# Designing a minibinder against a bacterial DUF4258 protein

The starting design is a 68-residue minibinder that grips a bacterial DUF4258 domain-containing protein mainly through loops. Every structure and every effect on binding described here is computed, not measured.

Target sequence: MEHTENQWTLDQEAFEAQIQAGDFSVRPHAMQHAVKEGFTIGDMVDVALRGLMLEEYPDRRRRLIYADVDVAGMRVPLHVICEHRQPDAPVDFVTAYIVADADWETPTRRRRRR

Starting binder: GKKIRTFLVDYEETKDFIELLKQDEGGNTLFALKDYPDTWFKFRSATIKKIDGKTYYELELEEVEDIQ

Folding the sequences together gives this model.
Amino acid sequence: MEHTENQWTLDQEAFEAQIQAGDFSVRPHAMQHAVKEGFTIGDMVDVALRGLMLEEYPDRRRRLIYADVDVAGMRVPLHVICEHRQPDAPVDFVTAYIVADADWETPTRRRRRR
Amino acid sequence: GKKIRTFLVDYEETKDFIELLKQDEGGNTLFALKDYPDTWFKFRSATIKKIDGKTYYELELEEVEDIQ
């Protein structure tokens, strides 16, 4: 994804600080996945703070972060998409899901689109 | 090629997760077993078995080759 805005940059320290301060929200789609798939807000937060950033989406101020979490005794790969518009803004958990084979060859490698 | 593996896992420890997989028609969700930390699996089927008074799931899982 090409950068289209000169003013937006990834500020990892600000991102983590806002989450650690509790200044975040979870959108309905992320909560729906959590309830259906058995993970928690705590799991999403843990991924956002310790996970590997796989992709960035500058147009929407979003990033995709990955880490493994425990769900009901099983280790699963969890993807979290966060939006953070500026350093002092709340972080927004836009969606989250346990990685599925349909769009991903592995938790870190997206299938090619045609 | 794809490799199918069979495992016995404790029913009480795993039932919440396995039942979620069954509801999702569980063919695509990736997960790992405790004893196989570097290998991703996909769910194929689960059958309840009782062996010596203990309840298990007998799982059939598809092994996904781990490139990471």
């Amino acid at each position: 994804m090409e950068h289209t805005e000169n003013q937006w940059t990834l500020d990892q320290e600000a991102f983590e600080a806002q989450i650690q301060a509790g200044d975040f929200s979870v959108r309905p789609h992320a909560m729906q996945h959590a309830v259906k798939e058995g993970f928690t807000i705590g799991d999403m937060v843990d991924v956002a703070l310790r996970g590997l950033m796989l992709e960035e989406y500058p147009d929407r101020r979003r990033r995709l972060i990955y880490a493994d979490v425990d769900v009901a005794g099983m280790r699963v790969p969890l993807h979290v998409i966060c939006e953070h518009r500026q350093p002092d803004a709340p972080v927004d958990f836009v969606t989250a899901y346990i990685v599925a084979d349909a769009d991903w060859e592995t938790p870190t490698r997206r299938r090619r689109r045609r | 090629g794809k490799k199918i593996r069979t495992f016995l896992v404790d029913y009480e420890e795993t039932k919440d997760f396995i039942e979620l997989l069954k509801q999702d028609e569980g063919g695509n969700t990736l997960f790992a077993l405790k004893d196989y930390p570097d290998t991703w699996f996909k769910f194929r089927s689960a059958t309840i078995k009782k062996i010596d008074g203990k309840t298990y799931y007998e799982l059939e899982l598809e092994e996904v080759e781990d490139i990471q």

The binder's backbone forms hydrogen bonds from N28, L30 and A32 to target D101, V99 and R75, respectively. Binder L30 and W40 both lean on target P77 and P107, while F17, in the binder's first helix, covers a nonpolar patch around target M74. Binder K42 makes a salt bridge to target D101.

Each step mutates the incumbent, the best binder so far, and is compared with it.

## 1. F17M/K42D

Binder F17 rests on target V71, A72, M74 and V76, and K42 pairs with target D101. What do methionine and aspartate do in their place?

Prediction: The variant ranks lower, with no reliable placement on the target. Losing the ring could loosen the packing, and aspartate could repel target D101.

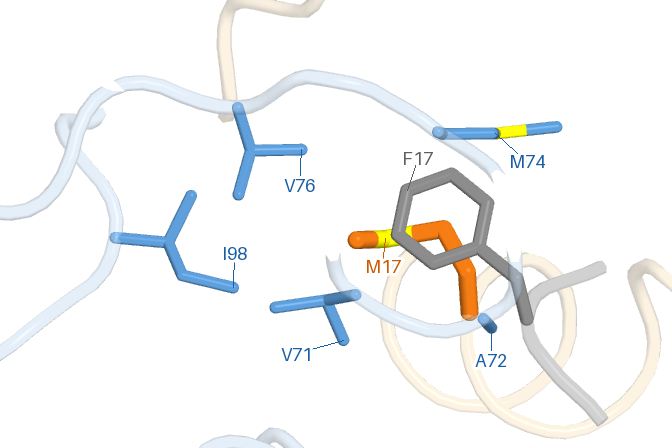
F17M near target V71, A72, M74 and V76, with the old side chain gray, the new one orange and target residues blue. In every panel, a dashed line is a polar contact in that particular model; the text counts only contacts that most of the models share.

## 2. L30Y/F31W/W40Y

In the binder's loops, L30 touches target P77, V99 and P107, F31 grazes M74, R75 and V76, and W40 meets D68, V76, P77 and P107. How does an aromatic reshuffle fare?

Prediction: It is expected to reduce affinity, and the binding mode becomes uncertain. Any of the three changes could be responsible.

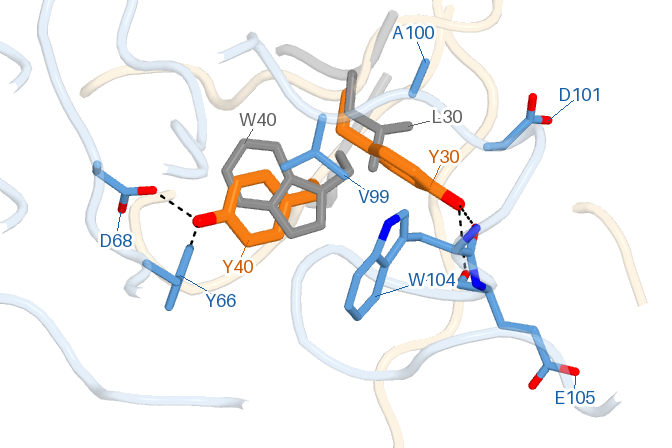
L30Y and W40Y with target Y66, D68, V99, D101, W104 and E105.

## 3. L30P

Binder L30 both packs against target V99 and hydrogen-bonds to its backbone. What happens with proline here?

Prediction: Predicted affinity is lower, and no convincing complex forms. Proline lacks an amide hydrogen and restricts the loop, which may disturb the backbone pairing.

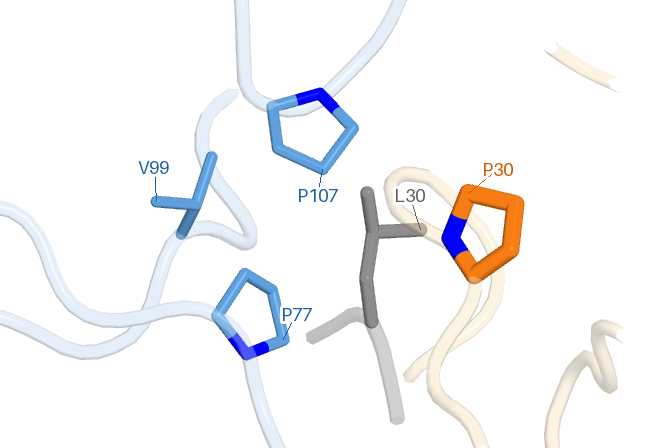
L30P beside target P77, V99 and P107.

## 4. A32S

Binder A32 lies against target R75, their backbones hydrogen-bonded. What does an added hydroxyl do?

Prediction: The design ranks lower and lacks a dependable pose. This spot may favor a small, nonpolar side chain.

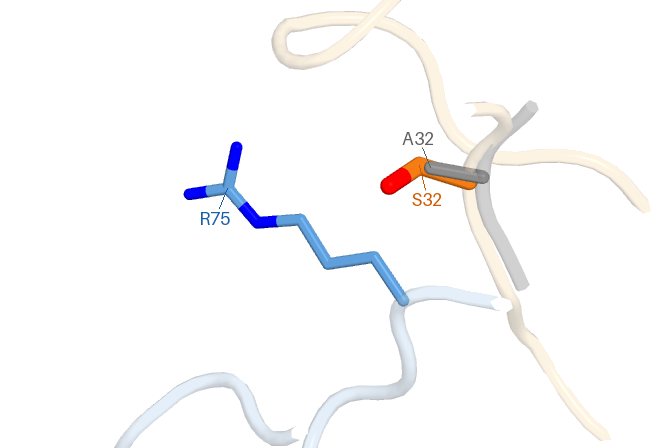
A32S next to target R75.

## 5. L20S/W40I/I67T

The binder's helical L20 skims target K36, E37 and G38, W40 spans target D68, V76, P77 and P107, and I67 contacts target R109. What follows from shrinking all three?

Prediction: Affinity is expected to fall, with no clear docking. Isoleucine probably covers less surface than tryptophan, though its effect is not isolated.

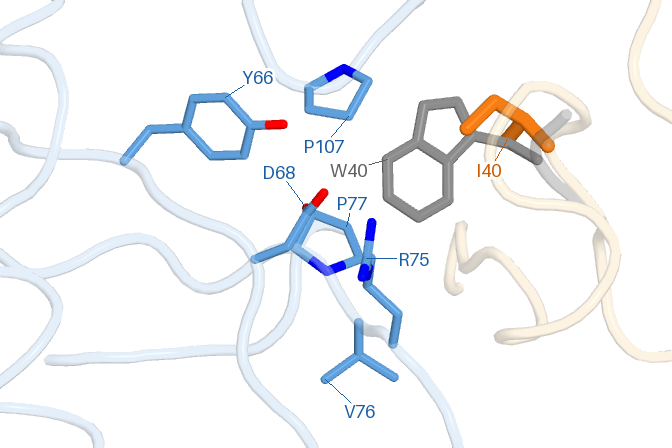
W40I among target Y66, D68, R75, V76, P77 and P107.

## 6. L20M/F31W/P37S

Binder L20 and F31 make only glancing contact, while the backbone of P37 hydrogen-bonds to target R75. How does this trio of replacements compare?

Prediction: It ranks below the incumbent, and its position is unresolved. Giving up proline may loosen a loop, or the larger ring may crowd its neighbors.

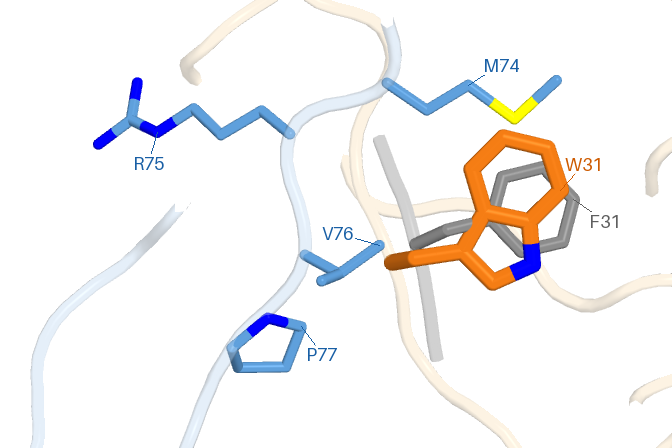
F31W near target M74, R75, V76 and P77.

## 7. L30D

Binder L30 sits among target P77, V99 and P107. What is the effect of an acid here?

Prediction: The mutation is expected to reduce affinity and yields no trustworthy pose. Burying a charge among nonpolar residues is probably costly.

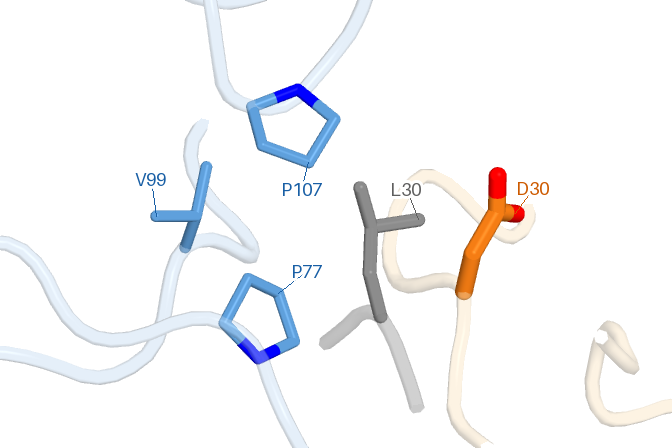
L30D with target P77, V99 and P107.

## 8. L20D/N28F/W40A

Binder L20 brushes target K36, E37 and G38, N28 bonds to the backbone of target D101, and W40 packs around target P77. What comes of changing them together?

Prediction: The variant ranks lower, without a well-defined complex. Alanine likely leaves a gap where tryptophan sat, but the other mutations may contribute.

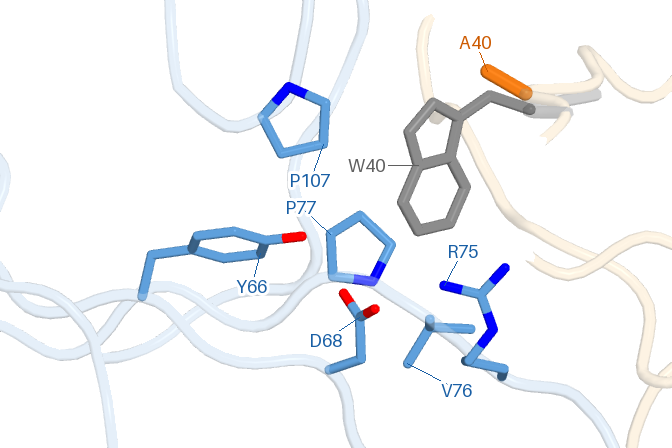
W40A, laid onto the earlier design's pose, with target D68, V76, P77 and P107.

## 9. E13D/A32I

The binder's helical E13 just reaches target A72, and A32 adjoins target R75. How do a shorter acid and a branched side chain fare?

Prediction: Predicted affinity drops, and the model cannot place the binder with confidence. Isoleucine may crowd the backbone pairing, which would fit A32S, though E13D clouds the reading.

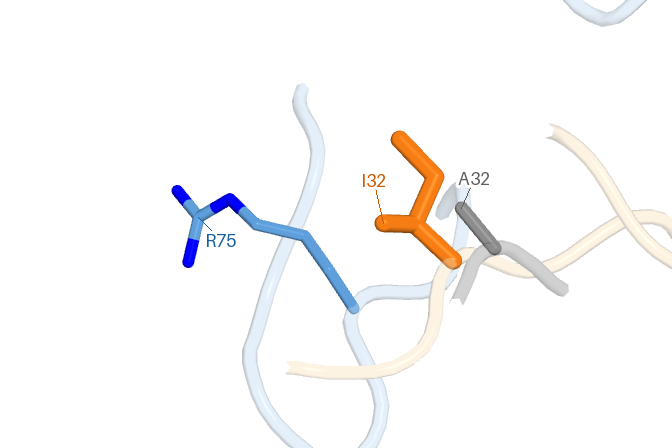
A32I beside target R75.

## 10. L30I/D38S

Binder L30 packs on target P77, V99 and P107, and D38 lightly touches target R75. What do isoleucine and serine bring?

Prediction: The pair ranks lower, leaving the pose in doubt. Branching near the backbone may fit poorly at position 30, or the lost acid may have attracted target R75.

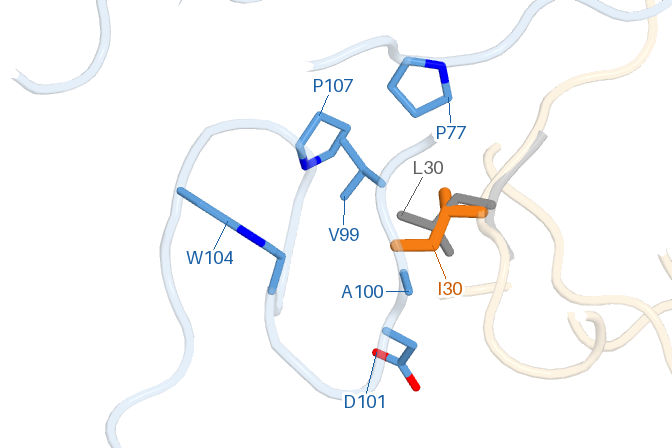
L30I with target P77, V99, D101, W104 and P107.

## 11. L33K/W40Y

Binder L33 leans on target M74, and W40 on target D68, V76, P77 and P107. What if both become more polar?

Prediction: This is expected to reduce affinity, and no settled arrangement emerges. Lysine may suit methionine poorly, and tyrosine offers a smaller face than tryptophan.

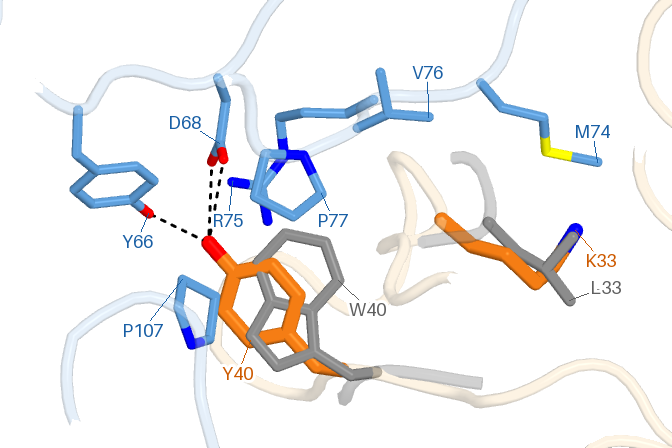
W40Y and L33K near target D68, M74, V76, P77 and P107.

## 12. L30N/W40F

Binder L30 and W40 share target P77 and P107. How does an amide paired with a single ring compare?

Prediction: It ranks lower, again without a credible pose. Both mutations remove nonpolar surface, which may weaken the packing on these prolines.

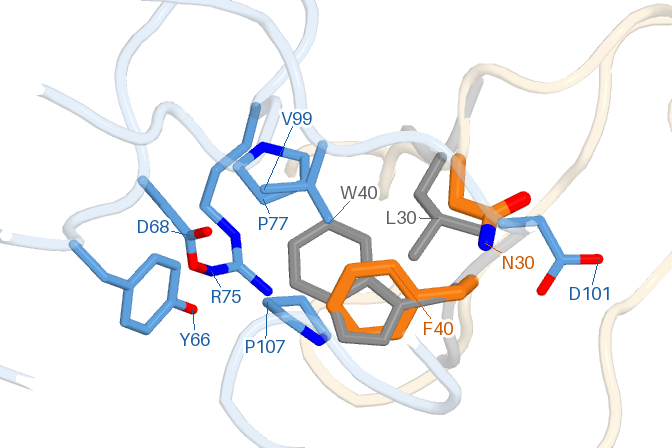
L30N and W40F with target D68, P77, V99 and P107.

## 13. E13H/Y36R/Q68I

Binder E13 grazes target A72, while Y36 and Q68 have no lasting target contact. What do these peripheral changes do?

Prediction: Predicted affinity is lower, and the docking is uncertain. The contacts do not explain why.

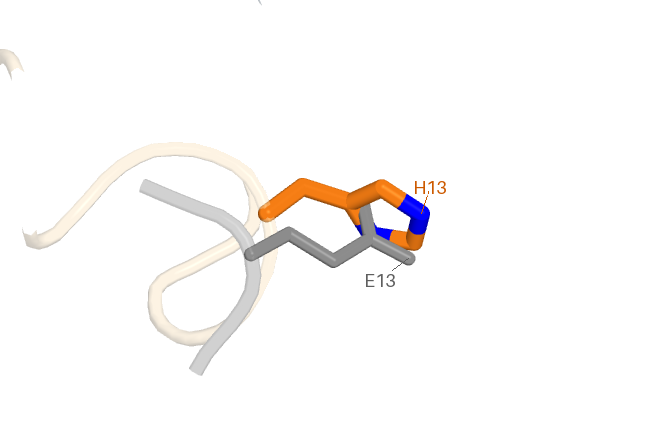
E13H, with no target residue close enough to draw.

## 14. K42L

K42, on the binder's second strand, packs against target D101 and forms a salt bridge with it. What happens with leucine?

Prediction: The mutation is expected to enhance affinity, and the variant becomes the incumbent. L42 still packs on target D101, though the salt bridge goes, as does the packing of binder L33 on target M74. Perhaps the ion pair did not repay the cost of immobilizing lysine and stripping its water.

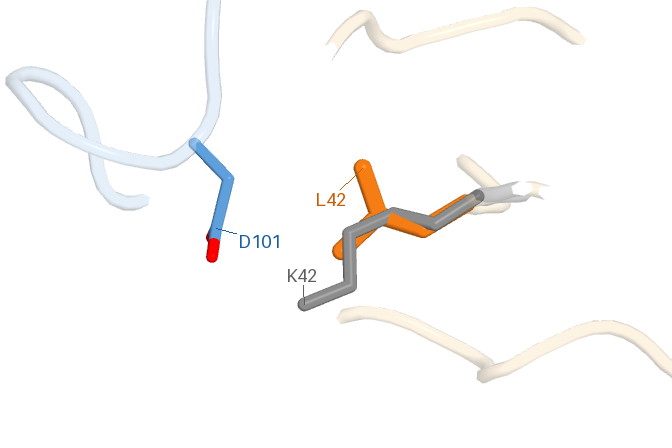
K42L beside target D101.

## 15. L30Y/I67L

Binder L30 contacts target P77, V99 and P107, and I67 touches target R109. How do tyrosine and leucine fare?

Prediction: Predicted affinity is much higher, and both mutations are carried forward. Y30 keeps leucine's contacts, adds target A100, D101 and T106, and hydrogen-bonds to the backbone of target W104 and E105. Binder T29 gains target V99 and A100, and F31 settles on target M74 as T14 leaves it. L67 makes no steady contact.

Tyrosine is the likelier cause, since its ring can pack while its hydroxyl reaches backbone groups, but no variant isolates it. Step 2 also had Y30, so the accompanying F31W/W40Y, or the lysine then at 42, may have masked a benefit.

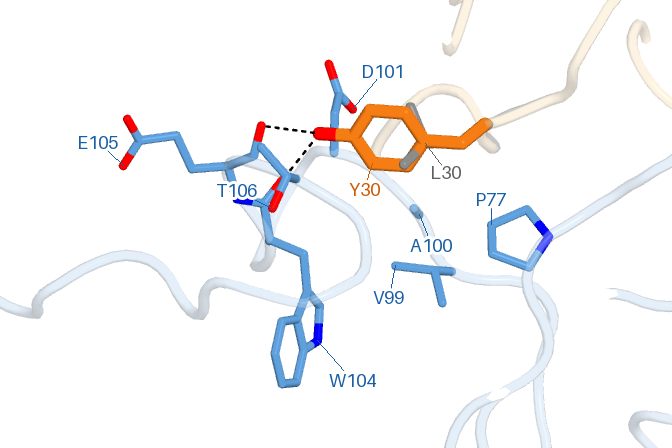
L30Y among target P77, V99, A100, D101, W104, E105 and T106.

## 16. N28W/L33Q

Binder N28 pairs with the backbone of target D101, and L33 now only skims target M74. What do tryptophan and glutamine do?

Prediction: The variant ranks far lower, and its pose is unreliable. Asparagine adopts loop conformations that bulky residues find difficult, which could also fit N28F in step 8. L33Q may share the blame.

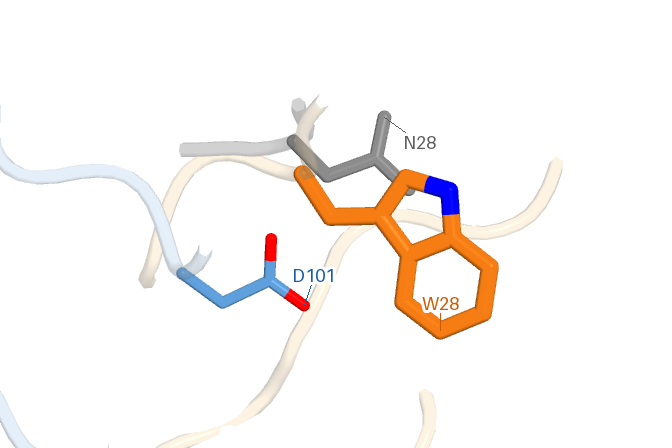
N28W next to target D101.

## 17. G27S/T29K/L42S

Binder G27 brushes target A100, T29 packs on target I98, V99 and A100, and L42 on target D101. What follows from making all three more polar?

Prediction: The design ranks higher and is the new incumbent. K29 keeps target I98 and forms a salt bridge with target E37. S42 hydrogen-bonds to target D101, which also gains a salt bridge from binder R44 and packing from N28. S27 has no steady contact.

Better partners for the two target acids plausibly outweigh binder D24 approaching target E37 and binder F17 leaving target A72. The credit belongs to the set.

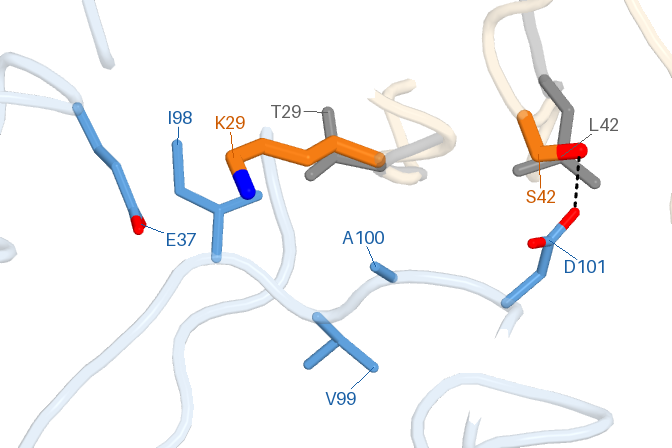
T29K and L42S with target E37, I98, V99, A100 and D101.

## 18. S42K

Binder S42 hydrogen-bonds to target D101. What does restoring the original lysine do?

Prediction: It is expected to reduce affinity, so serine stays. K42 regains its salt bridge, binder T14 and L33 return to target M74, and binder D24 moves away from target E37. However, binder K29 loses its salt bridge and A32 its packing on target R75. The long lysine may shift the binder's seating, consistent with step 14.

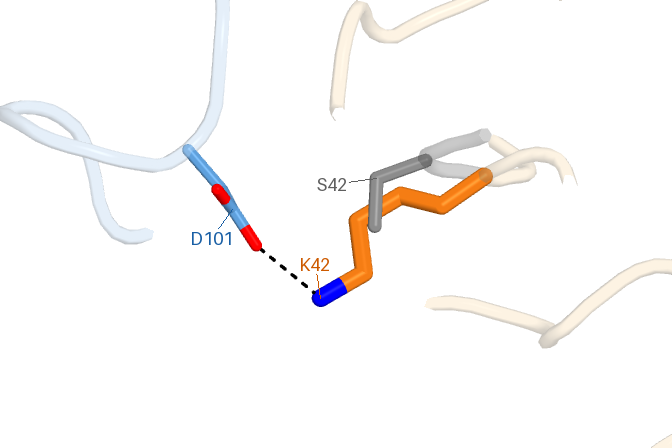
S42K beside target D101.

## What does this target want from a binder?

The best design comes from step 17 and carries G27S/T29K/L30Y/K42S/I67L. It ranks far higher than the start, with a confidently modelled interface.

Final binder: GKKIRTFLVDYEETKDFIELLKQDEGSNKYFALKDYPDTWFSFRSATIKKIDGKTYYELELEEVEDLQ

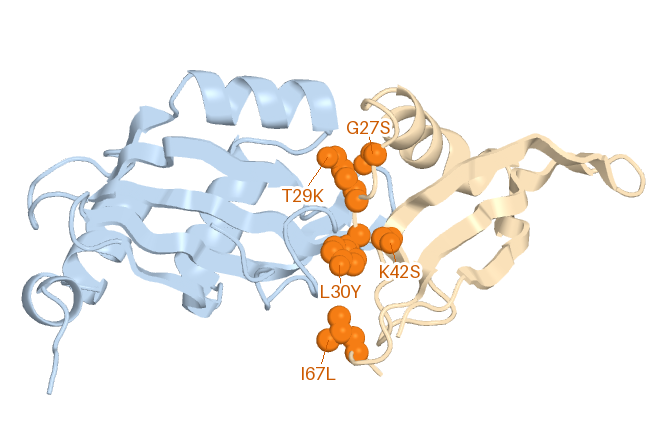
The final complex, with the target pale blue, the binder pale orange and side chains that differ from the start as orange spheres.

The predictions favor a binder loop whose positions 28, 30 and 32 pair with the target's backbone. At 30, they favor tyrosine, which packs between target P77, V99 and P107 and hydrogen-bonds beyond them. Alanine suits 32, and asparagine is worth keeping at 28. Binder W40 and F17 supply broad aromatic faces for the patches around target P77 and M74, although both were only ever replaced alongside other mutations.

Around this core, the models favor complementary polar groups: binder K29 for target E37, binder D24 for target K36, and binder S42 and R44 for target D101. At 42, serine and leucine each rank above lysine, so a salt bridge alone does not guarantee higher predicted affinity.

The predictions argue against proline or aspartate at 30 and serine at 32. More tentatively, they disfavor bulk at 28, 31 or 32 and anything smaller than tryptophan at 40.